The nanobody in this study covered a patch on a ubiquitin-like domain-containing protein from Lachnospiraceae, where the edge of a strand ran beside a helix. Hydrophobic side chains lay between the two, with acidic residues along the margins.

Target sequence: MENIIVTVTDEAGHFSYDIEVSTKLEMNKLLNDIVEALNGYNPELFLNALRYEVVCIRTNRIIGSGDTLEDAGIWNGDILVLKRKESTYE

Starting nanobody: QVQLVQSGGGLVQAGGSLRLSCAASVRFFENMVMGWYRQAPGKQRELVADITSSDITKYADSGKGRFTISRDNAKNTVYLQMNRLKPEDTAVYYCHATYYGRVIITAWGQGTQVTVSS

The two are predicted to dock like this:
């Protein structure tokens, strides 16, 4: 079992939280857990995990949906940005 | 953004009392814990008191019997009543709101100085 604390924020800086997370979960599962917790924690948030990809600021890389934080080399104290996917069209 | 707005600190004589308040914009749910940590100069931040959404309390030994934590769920506000204050209670007091789920989320207040003169 290996947990780290990361900062999770959105691109616009509307929120920023320190979140303790497992490094062993695939990103698709971890992102769902994070979004569910954030929506429950902050009554002003209505995030949909399917609309976001996760970028680590330090590495400047998207963390693949099938990768773990361990696979992506994410460290305690890293900043993870929830960035809207460009698949939304209007 | 969750905001924790603290009030109630200040300077007090030893033996006196202070009441700290912390108002938070968080949801009510069963896994939420609120309370205070404190940090004295040159020391690490340490737990003072916690309270769950069902009013279960936990106190650090240093304040047990002198400090009482309570909450008003209608106002999303927690209170720390600190009685019989000692100079060693001097510290910055930080309110927190922590969600314990599949991930753990903590927000902190801005901190309030409590100074107890001898």
């Amino acid at each position: 079992m290996e947990n780290i604390i990361v900062t999770v924020t959105d691109e616009a800086g509307h929120f920023s939280y320190d979140i303790e997370v497992s490094t062993k979960l695939e990103m698709n599962k971890l992102l769902n857990d994070i979004v569910e917790a954030l929506n429950g924690y902050n009554p002003e948030l209505f995030l949909n995990a399917l609309r976001y990809e996760v970028v680590c600021i330090r590495t400047n890389r998207i963390i693949g949906s099938g990768d773990t934080l361990e696979d992506a080399g994410i460290w305690n104290g890293d900043i993870l940005v929830l960035k809207r996917k460009e698949s939304t069209y209007e | 953004q969750v905001q924790l707005v603290q009030s109630g600190g200040g300077l007090v004589q030893a033996g006196g009392s202070l009441r700290l308040s912390c108002a938070a914009s968080v949801r009510f749910f069963e896994n939420m814990v609120m309370g205070w940590y404190r940090q004295a100069p040159g020391k690490q931040r340490e737990l003072v008191a916690d309270i769950t959404s069902s009013d279960i309390t936990k106190y650090a030994d240093s304040g047990k019997g002198r400090f009482t934590i309570s909450r008003d769920n209608a106002k999303n506000t927690v209170y720390l009543q600190m009685n019989r204050l000692k100079p060693e209670d001097t510290a910055v007091y930080y309110c927190h709101a922590t969600y314990y789920g599949r991930v753990i989320i903590t927000a902190w207040g801005q901190g309030t100085q409590v100074t107890v003169s001898s």

The structures and effects described here are predictions from a structural model and remain unverified by experiment. Residues are numbered sequentially along each chain, without an antibody numbering scheme.

At the start, the binder's CDR3 paired its backbone with target D18 and E20 and reached across to the helix bearing D33, A37 and Y41. CDR1 lay near that helix's end. Each round edited the parent sequence, meaning the best design up to that point.

## Round 1: V103N

Were the binder to take on V103N, the predicted result would be a large loss of binding. In CDR3, V103 had nestled against target I19, V21, D33 and I34, whereas the variant could not be placed with confidence. A polar amide probably suited this mostly hydrophobic spot poorly.

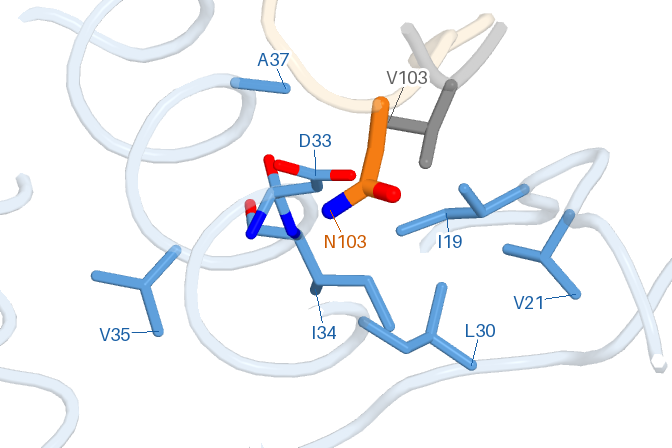
V103N laid onto the parent's pose near target I19, V21, D33 and I34, with the old side chain gray, the new one orange and target residues blue. Each close-up shows one of several predicted models, with close polar atoms joined by dashes; the discussion ignores those that don't recur across predictions.

## Round 2: A107W

The computed outcome of A107W for engagement of the target was a large loss. This CDR3 alanine had touched target Y41, and with tryptophan no reliable binding arrangement emerged. The indole was probably too bulky for the space.

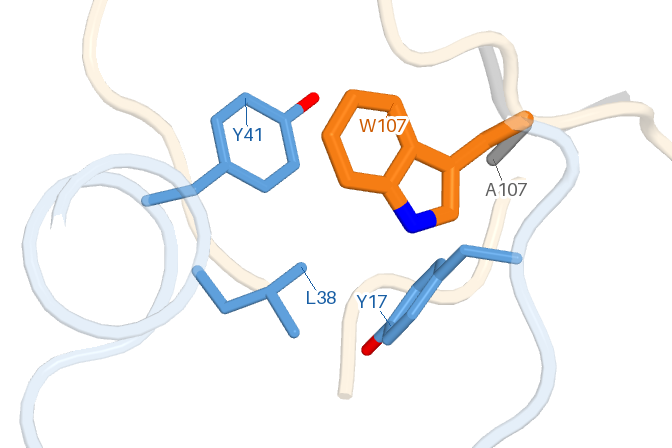
A107W beside target Y17, L38 and Y41.

## Round 3: Y99I

If Y99I were made, predicted binding would be essentially untouched. The CDR3 tyrosine had met target A37 and Y41. Isoleucine kept only Y41, while binder W108 gained a hydrogen bond to target D18. An aromatic ring seemed dispensable here, but the parent sequence was retained.

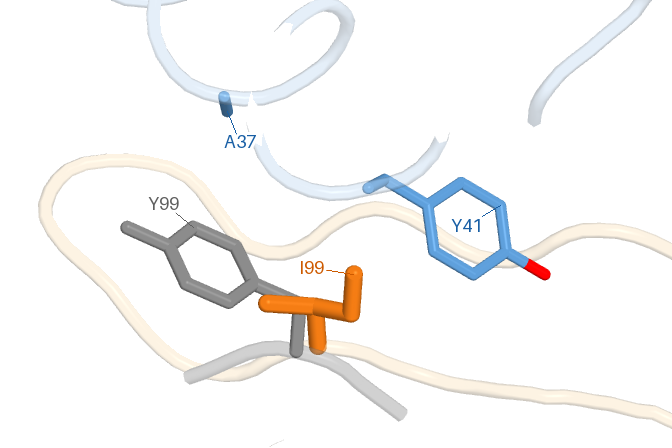
Y99I with target A37 and Y41.

## Round 4: R27N and F29L

Judged against the parent sequence, the R27N and F29L variant's modelled hold was neither firmer nor looser. In CDR1, R27 had hydrogen-bonded to the target backbone at N39, Y41 and P43, while asparagine made no lasting contact. Leucine kept F29's contact with target Y41 but lost G40. Binder A107 also left Y41, and W108 gained a bond to target D18. The arginine's bonds appeared replaceable, and neither edit was kept.

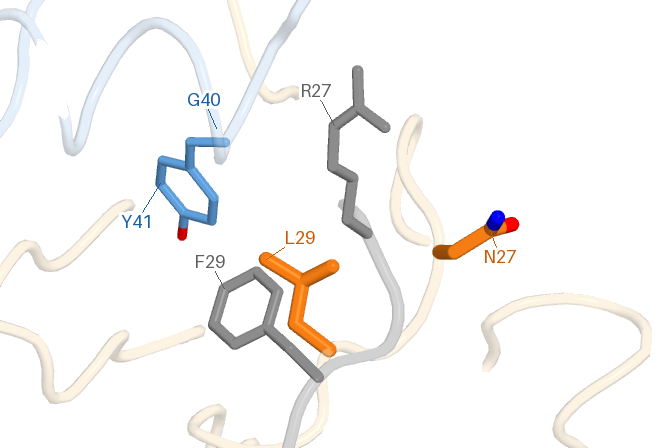
R27N and F29L near target G40 and Y41, with the old binder laid onto the new pose.

## Round 5: V103I and I104H

With V103I and I104H introduced, binding was expected to weaken. V103 had occupied the hydrophobic spot by target I19 and I34, and I104 had lain against target E20, pairing with its backbone. The variant's position was uncertain. Crowding at 103 or loss of a strand-favoring residue at 104 could have been responsible.

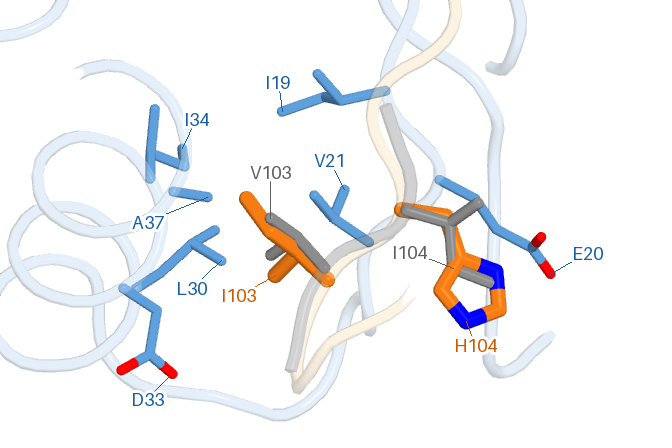
V103I and I104H near target I19, E20, V21 and I34.

## Round 6: V103A and I104F

Taking on V103A and I104F brought a large predicted loss of binding. The model found no dependable arrangement to replace the contacts with target I19, E20 and I34. Alanine may have underfilled the valine's site, or phenylalanine may have disturbed the strand pairing; the two effects could not be separated.

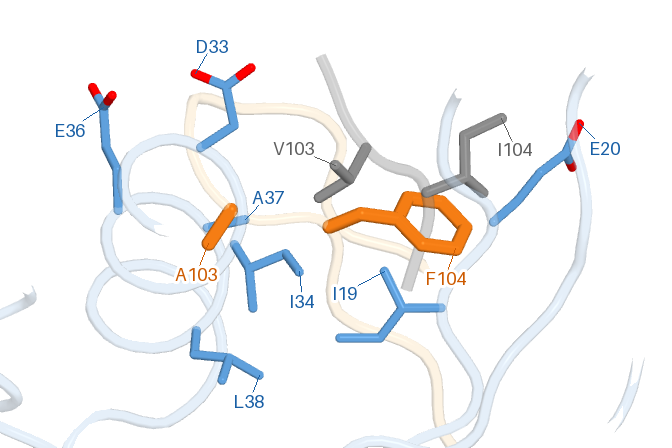
V103A and I104F laid onto the parent's pose by target I19, E20 and I34.

## Round 7: A107S

The outcome of A107S for modelled engagement was an improvement. Alanine had merely rested against target Y41, whereas serine hydrogen-bonded to it. A hydroxyl apparently supplied a polar partner while adding little bulk. This variant became the parent sequence.

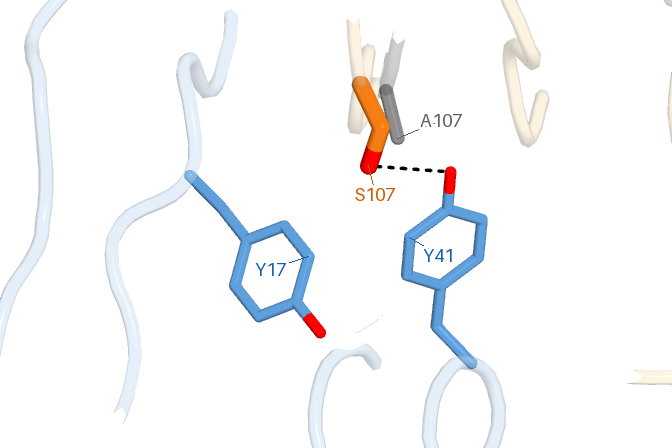
A107S beside target Y17 and Y41.

## Round 8: F28M and R102K

If F28M and R102K were made, binding would probably be improved, by the model's estimate. Neither residue at CDR1 position 28 held a steady target contact. In CDR3, lysine preserved arginine's contact with target D33 but came near the like charge of target K29. Binder F29 gained contact with target Y41. These changes did not clearly explain the gain or single out either edit, and both were carried forward.

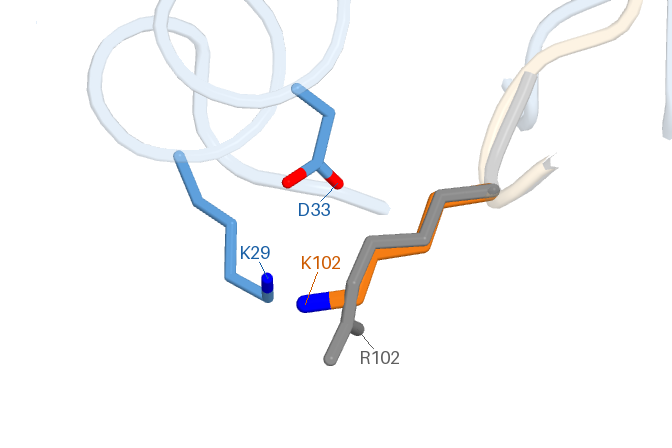
R102K near target K29 and D33.

## Round 9: I104F and I105K

Compared with the parent sequence, the I104F and I105K variant's predicted hold was far looser. I104 had paired with target E20, and I105 had sat among target Y17, I19, A37, L38 and Y41. The variant had no trustworthy placement. Burying lysine's charge in that hydrophobic pocket was a plausible cause, though phenylalanine may have contributed.

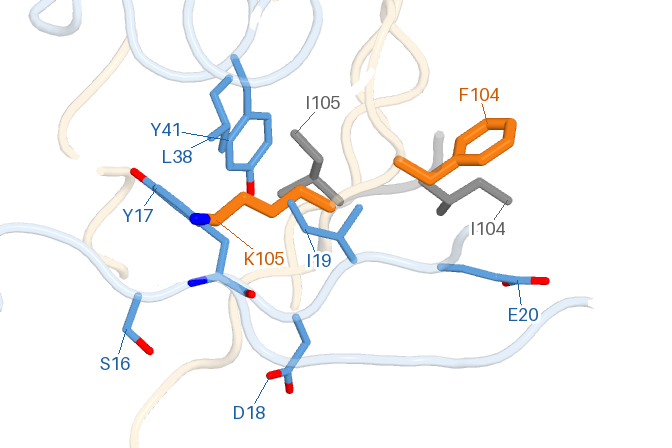
I104F and I105K laid onto the parent's pose near target Y17, I19, E20, L38 and Y41.

## Round 10: G101Y

With G101Y introduced, computed binding stayed about the same. The CDR3 glycine had made no stable target contact, whereas tyrosine leaned on target E36 and hydrogen-bonded to it. Binder Y99 gained target G40, but binder A97 lost its backbone bond to target Y41. Gains and losses may have cancelled, and the edit was not kept.

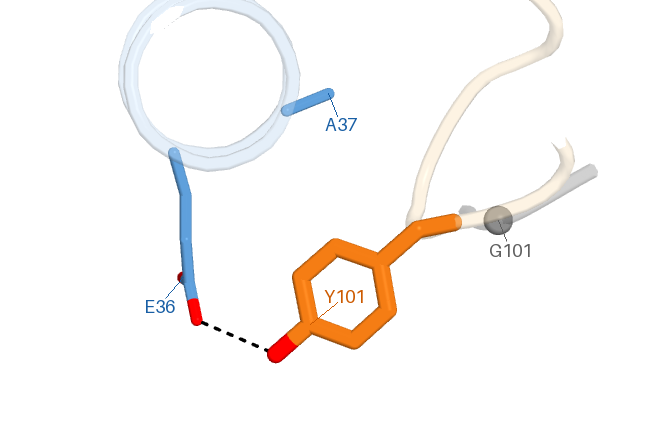
G101Y beside target E36 and A37.

## Round 11: S107D

Were the binder to take on S107D, the expected result would be improved binding. Aspartate preserved serine's hydrogen bond to target Y41 and also fitted against Y17 and Y41. Binder A97 and Y99 gained contact with target Y41 and G40, respectively, while binder Q1 and V2 lost bonds to the target strand. A carboxylate accepts hydrogen bonds well, which may have outweighed those losses. The edit joined the parent sequence.

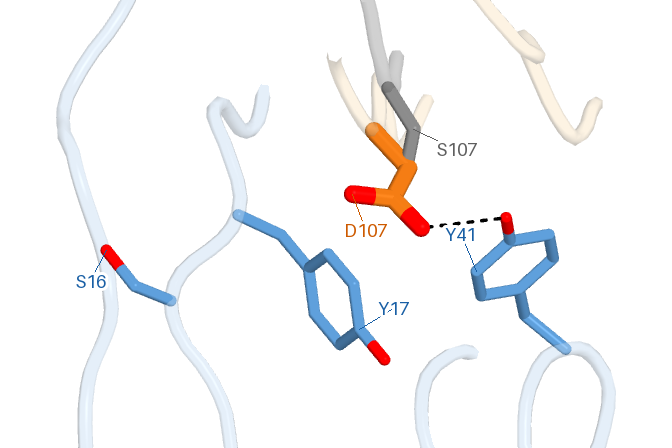
S107D with target S16, Y17 and Y41.

## Round 12: F29H and Y99E

The predicted outcome of F29H and Y99E was a large loss of engagement. Histidine gave up F29's contact with target Y41, and glutamate kept Y41 but lost Y99's reach to A37 and G40. Binder A97 and K102 also lost contacts, with target Y41 and E36. Together, the more polar side chains probably covered the helix poorly, and glutamate added charge to an already acidic region.

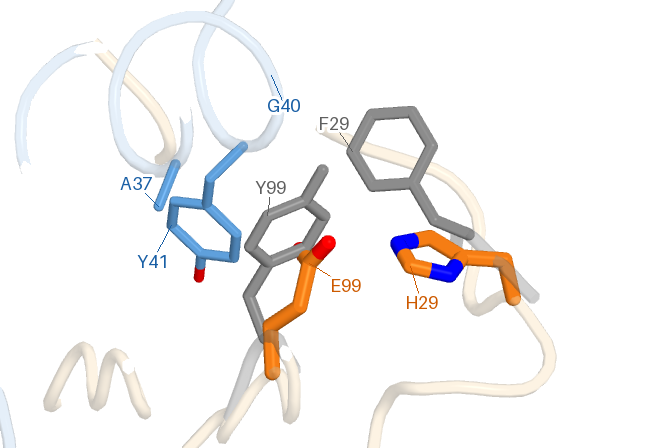
F29H and Y99E near target A37, G40 and Y41.

## Round 13: D107A

If D107A were made, modelled binding would be severely compromised. Alanine still touched target Y17 and Y41 but could not supply aspartate's hydrogen bond to Y41. Binder A97 regained a backbone bond to that tyrosine in place of its packing contact, and Y99 left target G40. This reversal supported the value of a polar partner at 107.

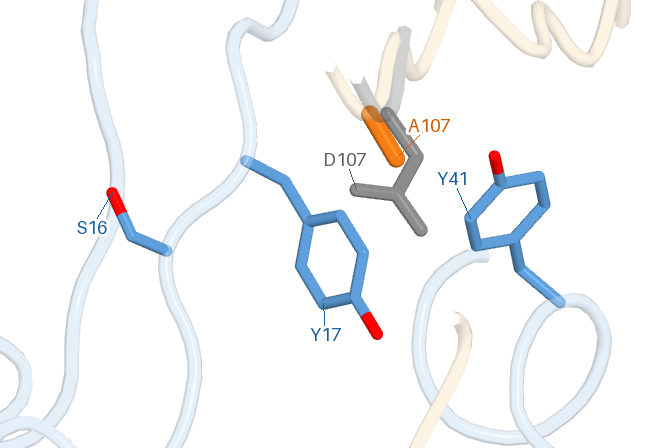
D107A with target S16, Y17 and Y41.

## Round 14: I105V

Set against the parent sequence, the I105V variant's computed hold was neither firmer nor looser. Valine lost target Y41 but retained Y17, I19, A37 and L38, and binder V103 gained target V21. The pocket seemed to tolerate a slightly smaller branched hydrophobe. Isoleucine stayed in the parent sequence.

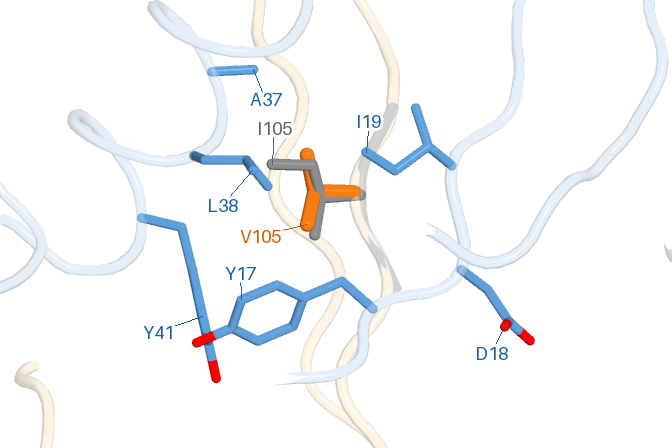
I105V among target Y17, I19, A37, L38 and Y41.

## Round 15: I105W

With I105W introduced, binding was predicted to weaken sharply. Isoleucine had fitted between the target's strand and helix, but the tryptophan variant could not be positioned reliably. Although hydrophobic, the rigid indole was probably too large for the pocket.

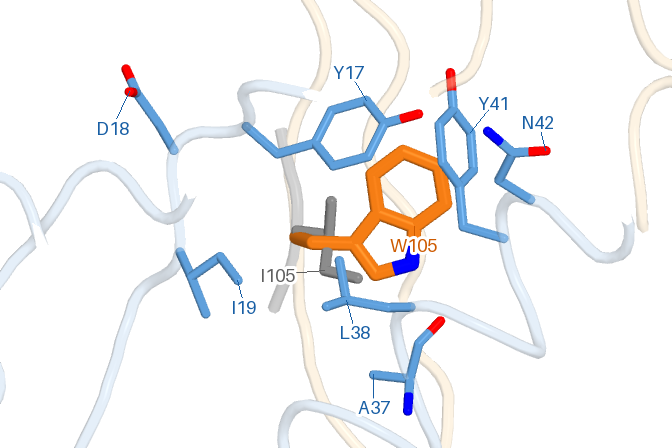
I105W laid onto the parent's pose among target Y17, I19, L38 and Y41.

## Round 16: I105R

Taking on I105R resulted in a large computed loss of binding. Isoleucine's snug contacts around target I19 and L38 gave way to an unresolved arrangement. Arginine's length and charge both seemed ill suited to this nonpolar pocket.

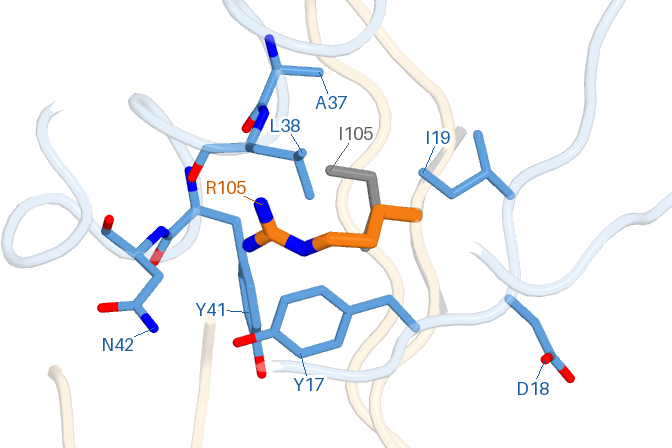
I105R laid onto the parent's pose among target Y17, I19, L38 and Y41.

## What the predictions favored

The best design came from round 11 and carried F28M, R102K and A107D relative to the start. Its predicted binding was far better than the starting nanobody's, and its interface was modelled with confidence.

Final nanobody: QVQLVQSGGGLVQAGGSLRLSCAASVRMFENMVMGWYRQAPGKQRELVADITSSDITKYADSGKGRFTISRDNAKNTVYLQMNRLKPEDTAVYYCHATYYGKVIITDWGQGTQVTVSS

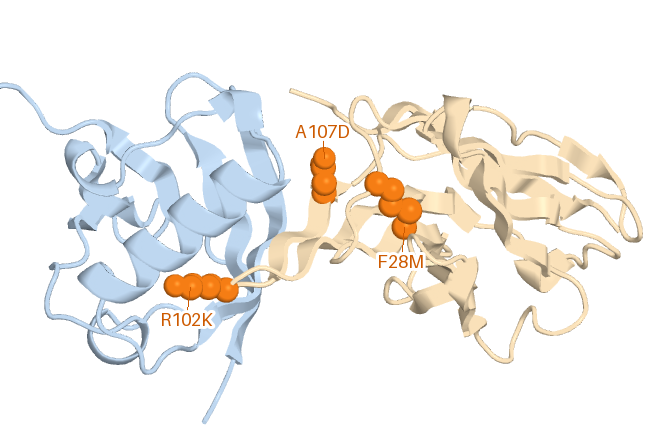
The final complex, with the target pale blue, the binder pale orange and side chains that differ from the start as orange spheres.

The predictions favored a CDR3 that paired its backbone, at I104 and T106, with target E20 and D18 and set compact hydrophobes between strand and helix: valine at 103, and isoleucine or valine at 105. Target Y41 was best served by a small hydrogen-bonding partner at binder 107, aspartate ahead of serine, with hydrophobic cover from binder 29 and 99. At the rim, binder K102 formed a salt bridge with target E36, although its benefit was never isolated.

The changes to avoid, on these predictions, were a polar amide at 103, charge or great bulk at 105, tryptophan or alanine at 107, and polar replacements at 29 and 99 together. Position 104 was only edited alongside a neighbor, always with a loss, so isoleucine remained the safer choice there.